Student: The target is the acetolactate synthase small subunit: MRHIISALVENRPGVLAKIAALVRARGYNIDSLSVGETDDPTISRMTFAVIGDDRILEQVTKQLNRLIDVIKVLDFTDRDYVERELVLAKIACPPGHRGQIIELMDVFRGRICDLGPSSVTVEATGDEKKIEALIELLRPFGIKEIARTGLVALLRGDPKDRNGASRGVRARKSAPPPVAPGTSPADSGDAGAPLA

The starting minibinder is: SNNFEDLSDAEVDETLRVALAGLKRILRLARENPGRDVELEVVAKLARGRVAAIVFEIDRDGSLSAKLEVLPERDLDRYRERRRQ

Predicted structure:
């Protein structure tokens, strides 16, 4: 089963590696991982898309919450959330194909970032289904290389905070933790729907 | 599972022409059928008795999915039956 896990963590060396190792050691395949600073540069958000057992995921979430560098962990499975991923794809494109690629990107609300003599690099954002659909339609051209950020996700609306537990007193052994988790407003470009 | 590196430039052109036409059609179907799942298959004829079959789906939440396969034309009915199951 596929799970989305979101973790707010202290932005210190080695924290990323500890968390990824814990998730892996519990038998999950990490399908994608993204990491980036919040609006507070001392705090980062990690987003995991993992495949594994539901019961083991609950244990992993509890164990992650015990780590001193972990501020908050949420399992987004069965929750209402916004997800986005950015893709860059370099595809084979002799000049006669450029018109078709432009039209395709228009439908996907993506853009052409680079034109070479025999290739085009395109960019799109969206949810997993949109990104996979675009990749599928690009395959006939020939994909030379592709780079994907992995998913980022936030819960929709104003969720109630059982899952927003504050760090306990033990999380302050040397300095107070940073202030409240960075709930950045999700600026949706497009809602991930490809409809024109 | 599909070998797209074998497609000629003309075959790529035809596949994408058919795919773009199909994509525009399913987007219109979704707009005309709000809150419903819609599905559309389009088929491009290729050389050496092959086809490119493209299946588009837009679910009720507006999410588009697409699957493209290149297969022998004689296998198309079997492919359709497996897909329905």

Tutor: However believable they seem, the structures and binding effects here are computed, not measured.

Student: What comes of the first round, with phenylalanine in place of the binder's Val12 and tryptophan in place of its Ser65?

Tutor: The pair is predicted to be very harmful. Val12, on the first helix, nestles against target His97, Pro140 and Phe141, while Ser65, on the third strand, only grazes target Ala133. No reliable complex emerges with the larger residues, and this round cannot separate their effects.

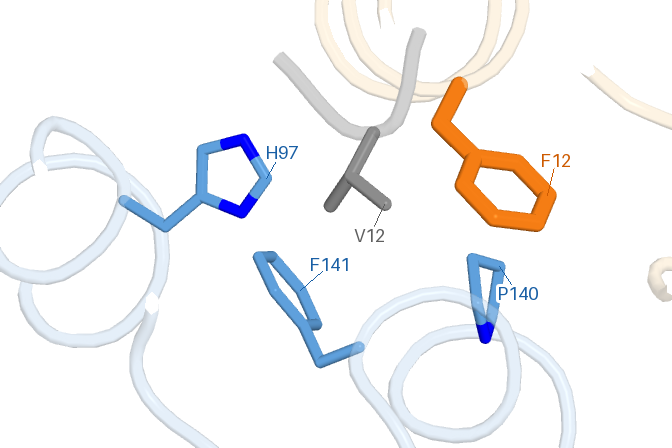
Phenylalanine in place of Val12, with the old side chain gray, the new one orange, and target His97, Pro140 and Phe141 blue. Here and below, any dashes link polar atoms that lie close in one sampled model; the text follows the consensus of the predictions, so the two can differ.

Student: What about tyrosine in place of Leu68?

Tutor: That is predicted to be very harmful. This third-strand leucine lies against target Glu136 and Pro140, with a backbone hydrogen bond to Glu136. With tyrosine the binder's placement becomes uncertain, perhaps because the ring needs too much room.

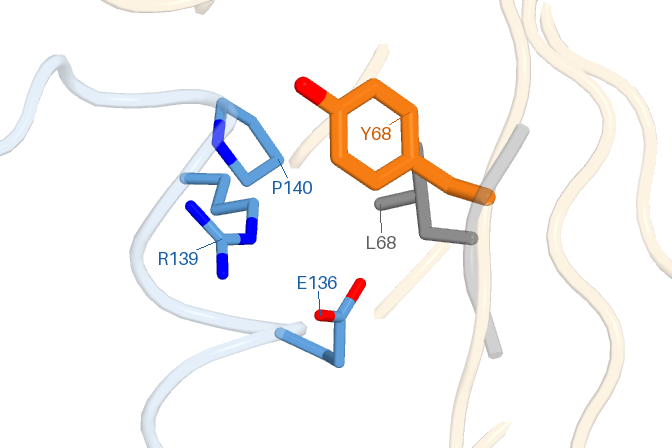
Tyrosine in place of Leu68, with target Glu136, Arg139 and Pro140.

Student: And arginine in place of Asp9, with tyrosine in place of Leu23?

Tutor: Together they are predicted to be severely harmful. On the first helix, Asp9 has a backbone hydrogen bond with target His97, and Leu23 meets target Val107 and Phe108. The variant has no dependable bound structure; charge reversal, added bulk or both could be responsible.

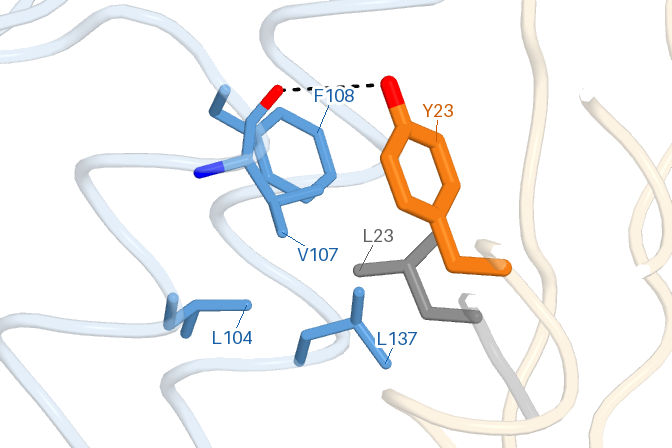
Tyrosine in place of Leu23, with target Leu104, Val107, Phe108 and Leu137.

Student: How about valine in place of Leu20 and tryptophan in place of Leu23?

Tutor: This combination is also predicted to be very harmful. Leu20, one helical turn from Leu23, rests on target Gln100, Glu103 and Leu104. Shrinking one leucine while enlarging the other may spoil the helix's fit, but the new complex is too uncertain to tell.

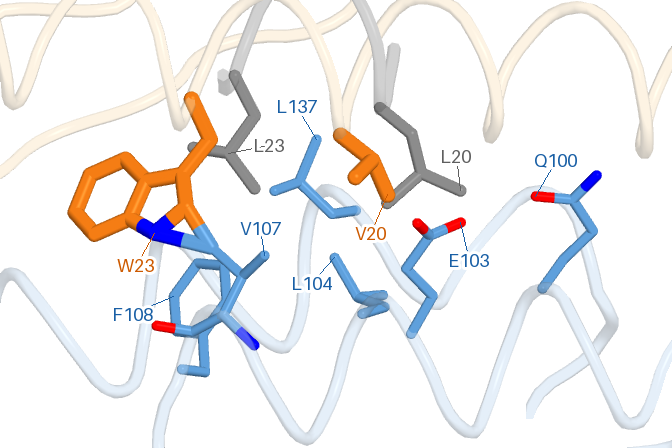
Valine in place of Leu20 and tryptophan in place of Leu23, with target Gln100, Glu103, Leu104, Val107, Phe108 and Leu137.

Student: What does phenylalanine in place of Leu7 do?

Tutor: It is predicted to be harmless, without benefit, so the starting design remains the baseline. This loop leucine only brushes target Pro140, and phenylalanine finds no lasting partner, so little seems at stake.

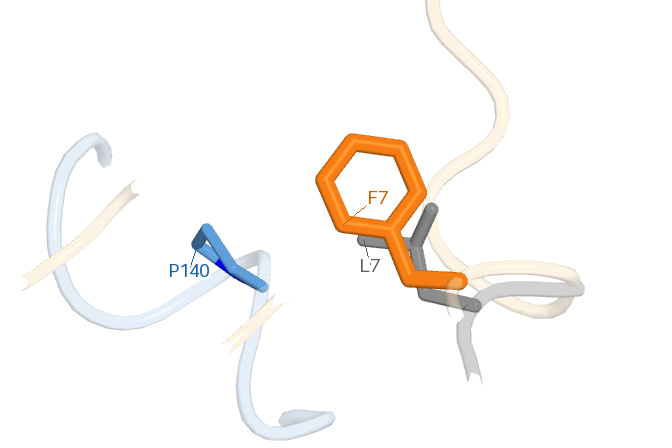
Phenylalanine in place of Leu7, with target Pro140.

Student: And phenylalanine in place of Val12 by itself?

Tutor: Even alone, it is predicted to be very harmful, again leaving no credible complex. The space beside target His97, Pro140 and Phe141 apparently suits a compact side chain.

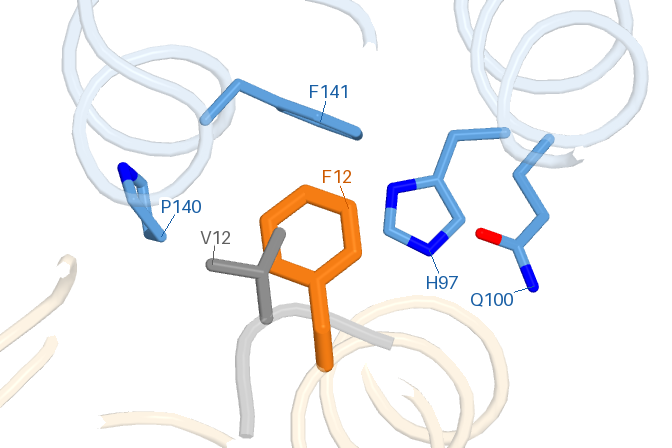
Phenylalanine in place of Val12, with target His97, Gln100, Pro140 and Phe141.

Student: What happens with tryptophan in place of Arg17?

Tutor: The replacement is predicted to be harmful. Either residue at this first-helix position only skims target Gln100, but binder Asp13 loses its backbone hydrogen bond to that glutamine, suggesting an indirect cost.

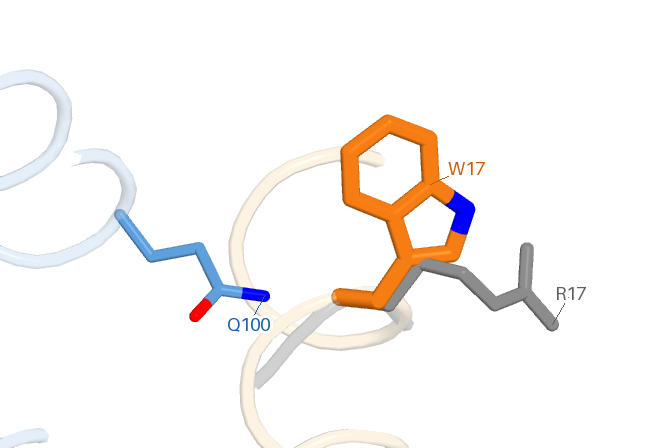
Tryptophan in place of Arg17, with target Gln100 and the old binder overlaid on the new pose.

Student: How does phenylalanine in place of Leu68 fare?

Tutor: Like tyrosine, it is predicted to be very harmful. Leucine's fit against target Glu136 and Pro140 gives way to an unsettled complex. Since phenylalanine lacks tyrosine's hydroxyl, the ring itself is the likely problem.

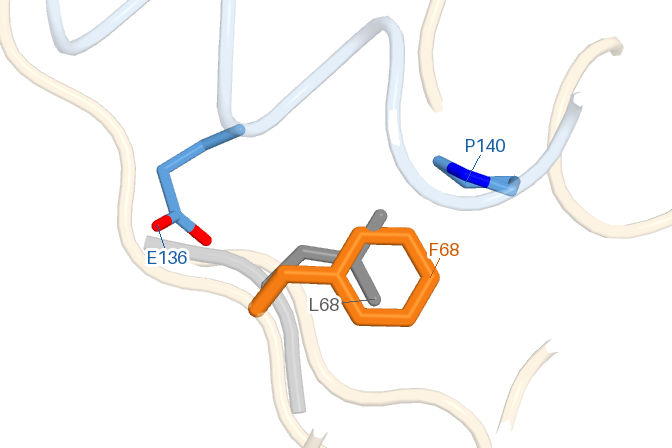
Phenylalanine in place of Leu68, with target Glu136 and Pro140.

Student: What about glutamine in place of Leu23 and tyrosine in place of Lys24?

Tutor: These are predicted to be highly harmful together. Glutamine puts a polar group where leucine met target Val107 and Phe108, and tyrosine cannot reproduce Lys24's salt bridge to target Glu103. Either could matter, and no trustworthy arrangement remains to inspect.

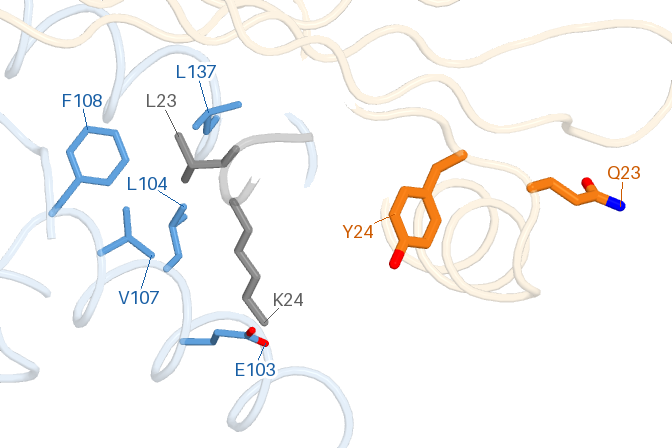
Glutamine in place of Leu23 and tyrosine in place of Lys24, overlaid on the earlier pose, with target Glu103, Leu104, Val107, Phe108 and Leu137.

Student: And just phenylalanine in place of Leu23?

Tutor: That too is predicted to be very harmful, with no convincing placement of the binder. Being hydrophobic seems insufficient beside target Val107 and Phe108; leucine's size and shape probably count.

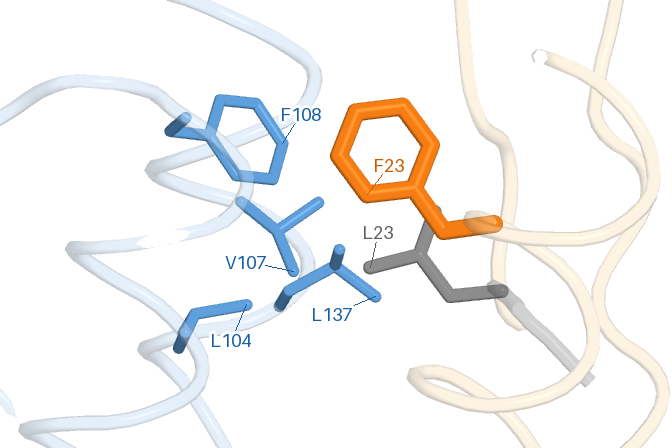
Phenylalanine in place of Leu23, with target Leu104, Val107, Phe108 and Leu137.

Student: What does serine in place of Asp13 bring?

Tutor: It is predicted to be helpful and enters the baseline. Both residues hydrogen-bond from the first helix to target His97 and have a backbone hydrogen bond with target Gln100. Serine is smaller and uncharged, but the unchanged contacts do not explain the gain.

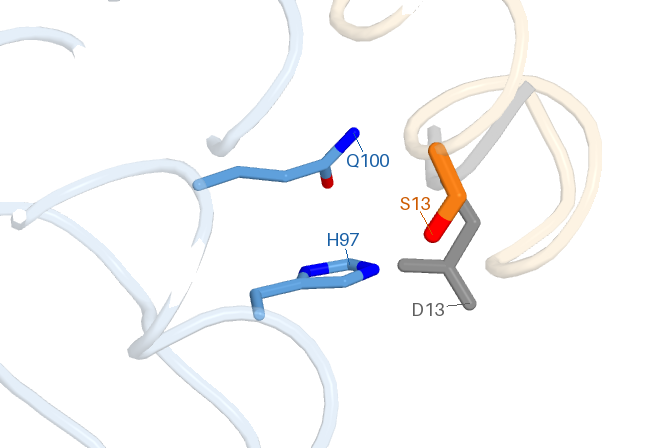
Serine in place of Asp13, with target His97 and Gln100.

Student: On that baseline, what about threonine in place of Ala19?

Tutor: Threonine is predicted to be harmful. It presses from the first helix onto target Leu137, which alanine hardly reaches, and binder Ala66 gains contact there too. Those additions leave the decline unexplained: more contact need not mean a better design.

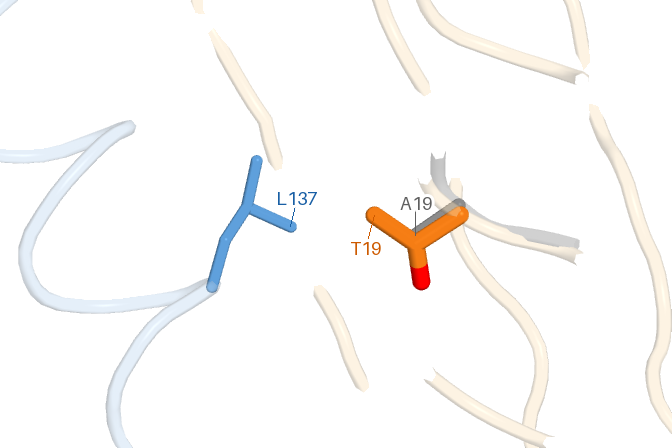
Threonine in place of Ala19, with target Leu137.

Student: And lysine in place of Leu16?

Tutor: This is predicted to be very harmful. Lysine keeps this first-helix position against target Pro140 and Phe141 and reaches Gln100, while binder Leu27 and Ala66 pick up target Val107 and Leu137, respectively. However, binder Val12 loses its hold on target His97, Pro140 and Phe141. A charge beside that largely nonpolar patch may unsettle the helix.

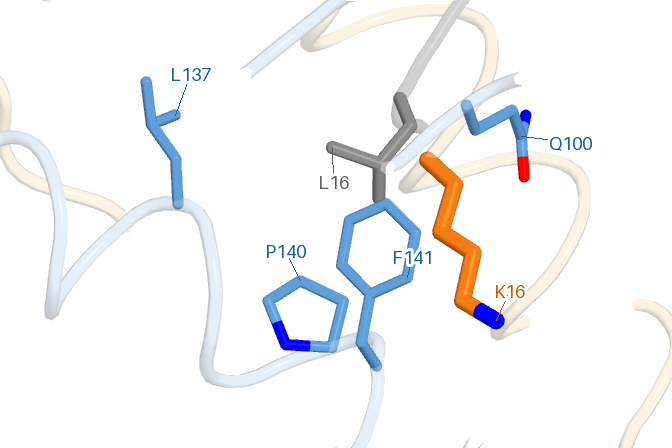
Lysine in place of Leu16, with target Gln100, Leu137, Pro140 and Phe141.

Student: What follows from aspartate in place of Phe4?

Tutor: It is predicted to be harmful. The loop's phenylalanine leans on target Arg139 and Pro140, whereas aspartate holds no stable contact, despite the arginine's opposite charge. Binder Ser63 gains contact with target Lys129, apparently too little to compensate.

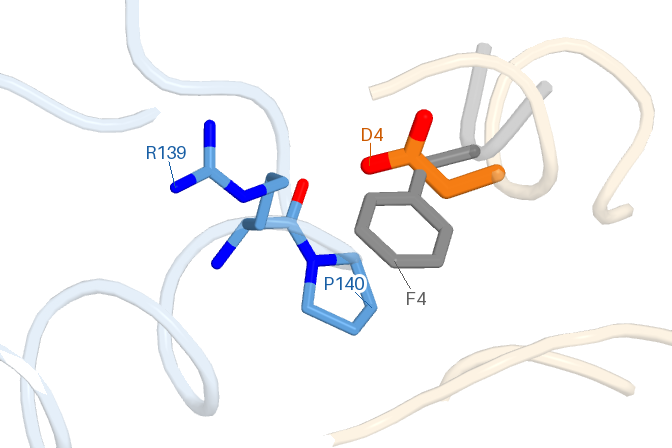
Aspartate in place of Phe4, with target Arg139 and Pro140.

Student: How about methionine in place of Leu16?

Tutor: Methionine is predicted to be helpful, joining Ser13 in the baseline. Like lysine, it touches target Gln100, Pro140 and Phe141, but binder Val12 keeps its contacts. Binder Ser63 also settles against target Lys129, and binder Ala66 against target Leu137. A flexible, uncharged chain may let the surfaces fit better.

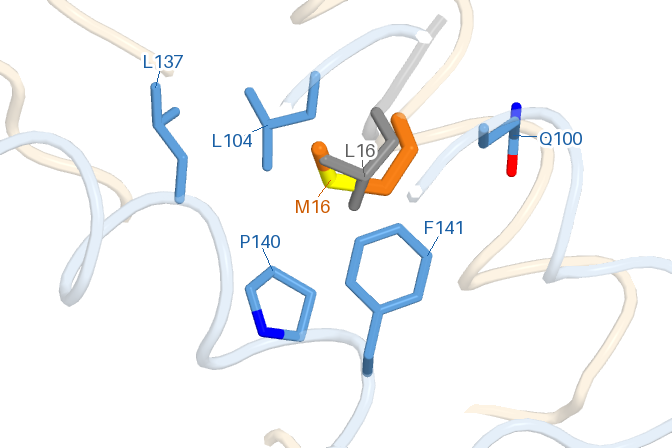
Methionine in place of Leu16, with target Gln100, Leu104, Leu137, Pro140 and Phe141.

Student: And leucine in place of Phe4?

Tutor: The change is predicted to be harmless but no better, so Phe4 stays. Leucine loses target Pro140 yet still covers target Arg139, suggesting that nonpolar bulk matters more here than a ring.

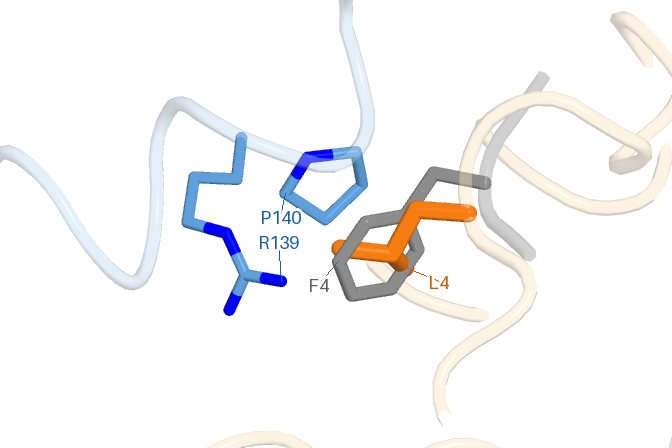
Leucine in place of Phe4, with target Arg139 and Pro140.

Student: What about glycine in place of Ser63 with isoleucine in place of Leu68?

Tutor: The pair is predicted to be helpful, and both are kept. Glycine gives up most of serine's contact with target Lys129. Along the same strand, isoleucine retains the backbone hydrogen bond to target Glu136 and contact with Pro140, adding packing against Glu136 and Leu137 that the baseline lacks. Its branching suits strands, but neither replacement can be credited alone.

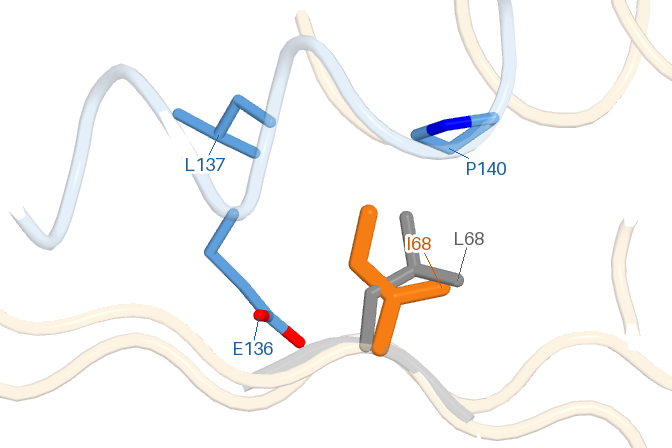
Isoleucine in place of Leu68, with target Glu136, Leu137 and Pro140.

Student: Which design comes out best overall?

Tutor: The one carrying Ser13, Met16, Gly63 and Ile68 is predicted to be far better than the start, with a confidently modelled interface: SNNFEDLSDAEVSETMRVALAGLKRILRLARENPGRDVELEVVAKLARGRVAAIVFEIDRDGGLSAKIEVLPERDLDRYRERRRQ

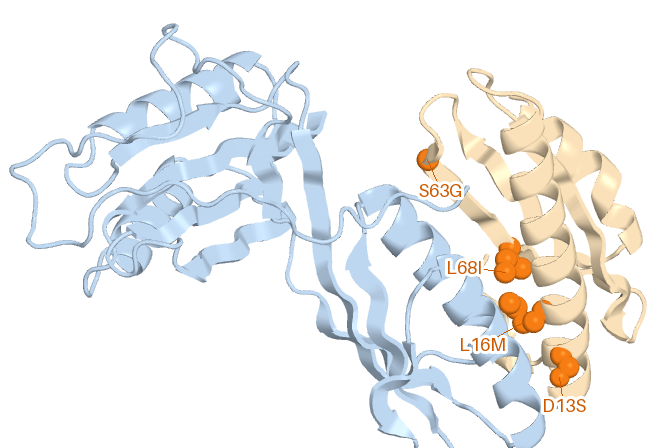
The final complex, with the target pale blue, the binder pale orange and side chains that differ from the start as orange spheres.

Student: So what does this target want from a binder?

Tutor: The predictions favor closely fitted nonpolar side chains. On the binder's helix, that means compact Val12 and flexible Met16 against target Pro140 and Phe141, Leu20 against target Leu104, and Leu23 against target Val107. From the strands, Phe56, Ala66 and Ile68 gather around target Leu137, and Leu64 meets target Phe108. Loop position 4 suits phenylalanine or leucine against target Arg139.

Polar contacts complete the interface: binder Ser13 hydrogen-bonds to target His97, while binder Lys24 and Asp59 form salt bridges with target Glu103 and Lys129, though no round isolates either bridge. The predictions argue against aromatic rings at binder positions 12, 23 and 68, lysine at 16, aspartate at 4, tryptophan at 17 and threonine at 19.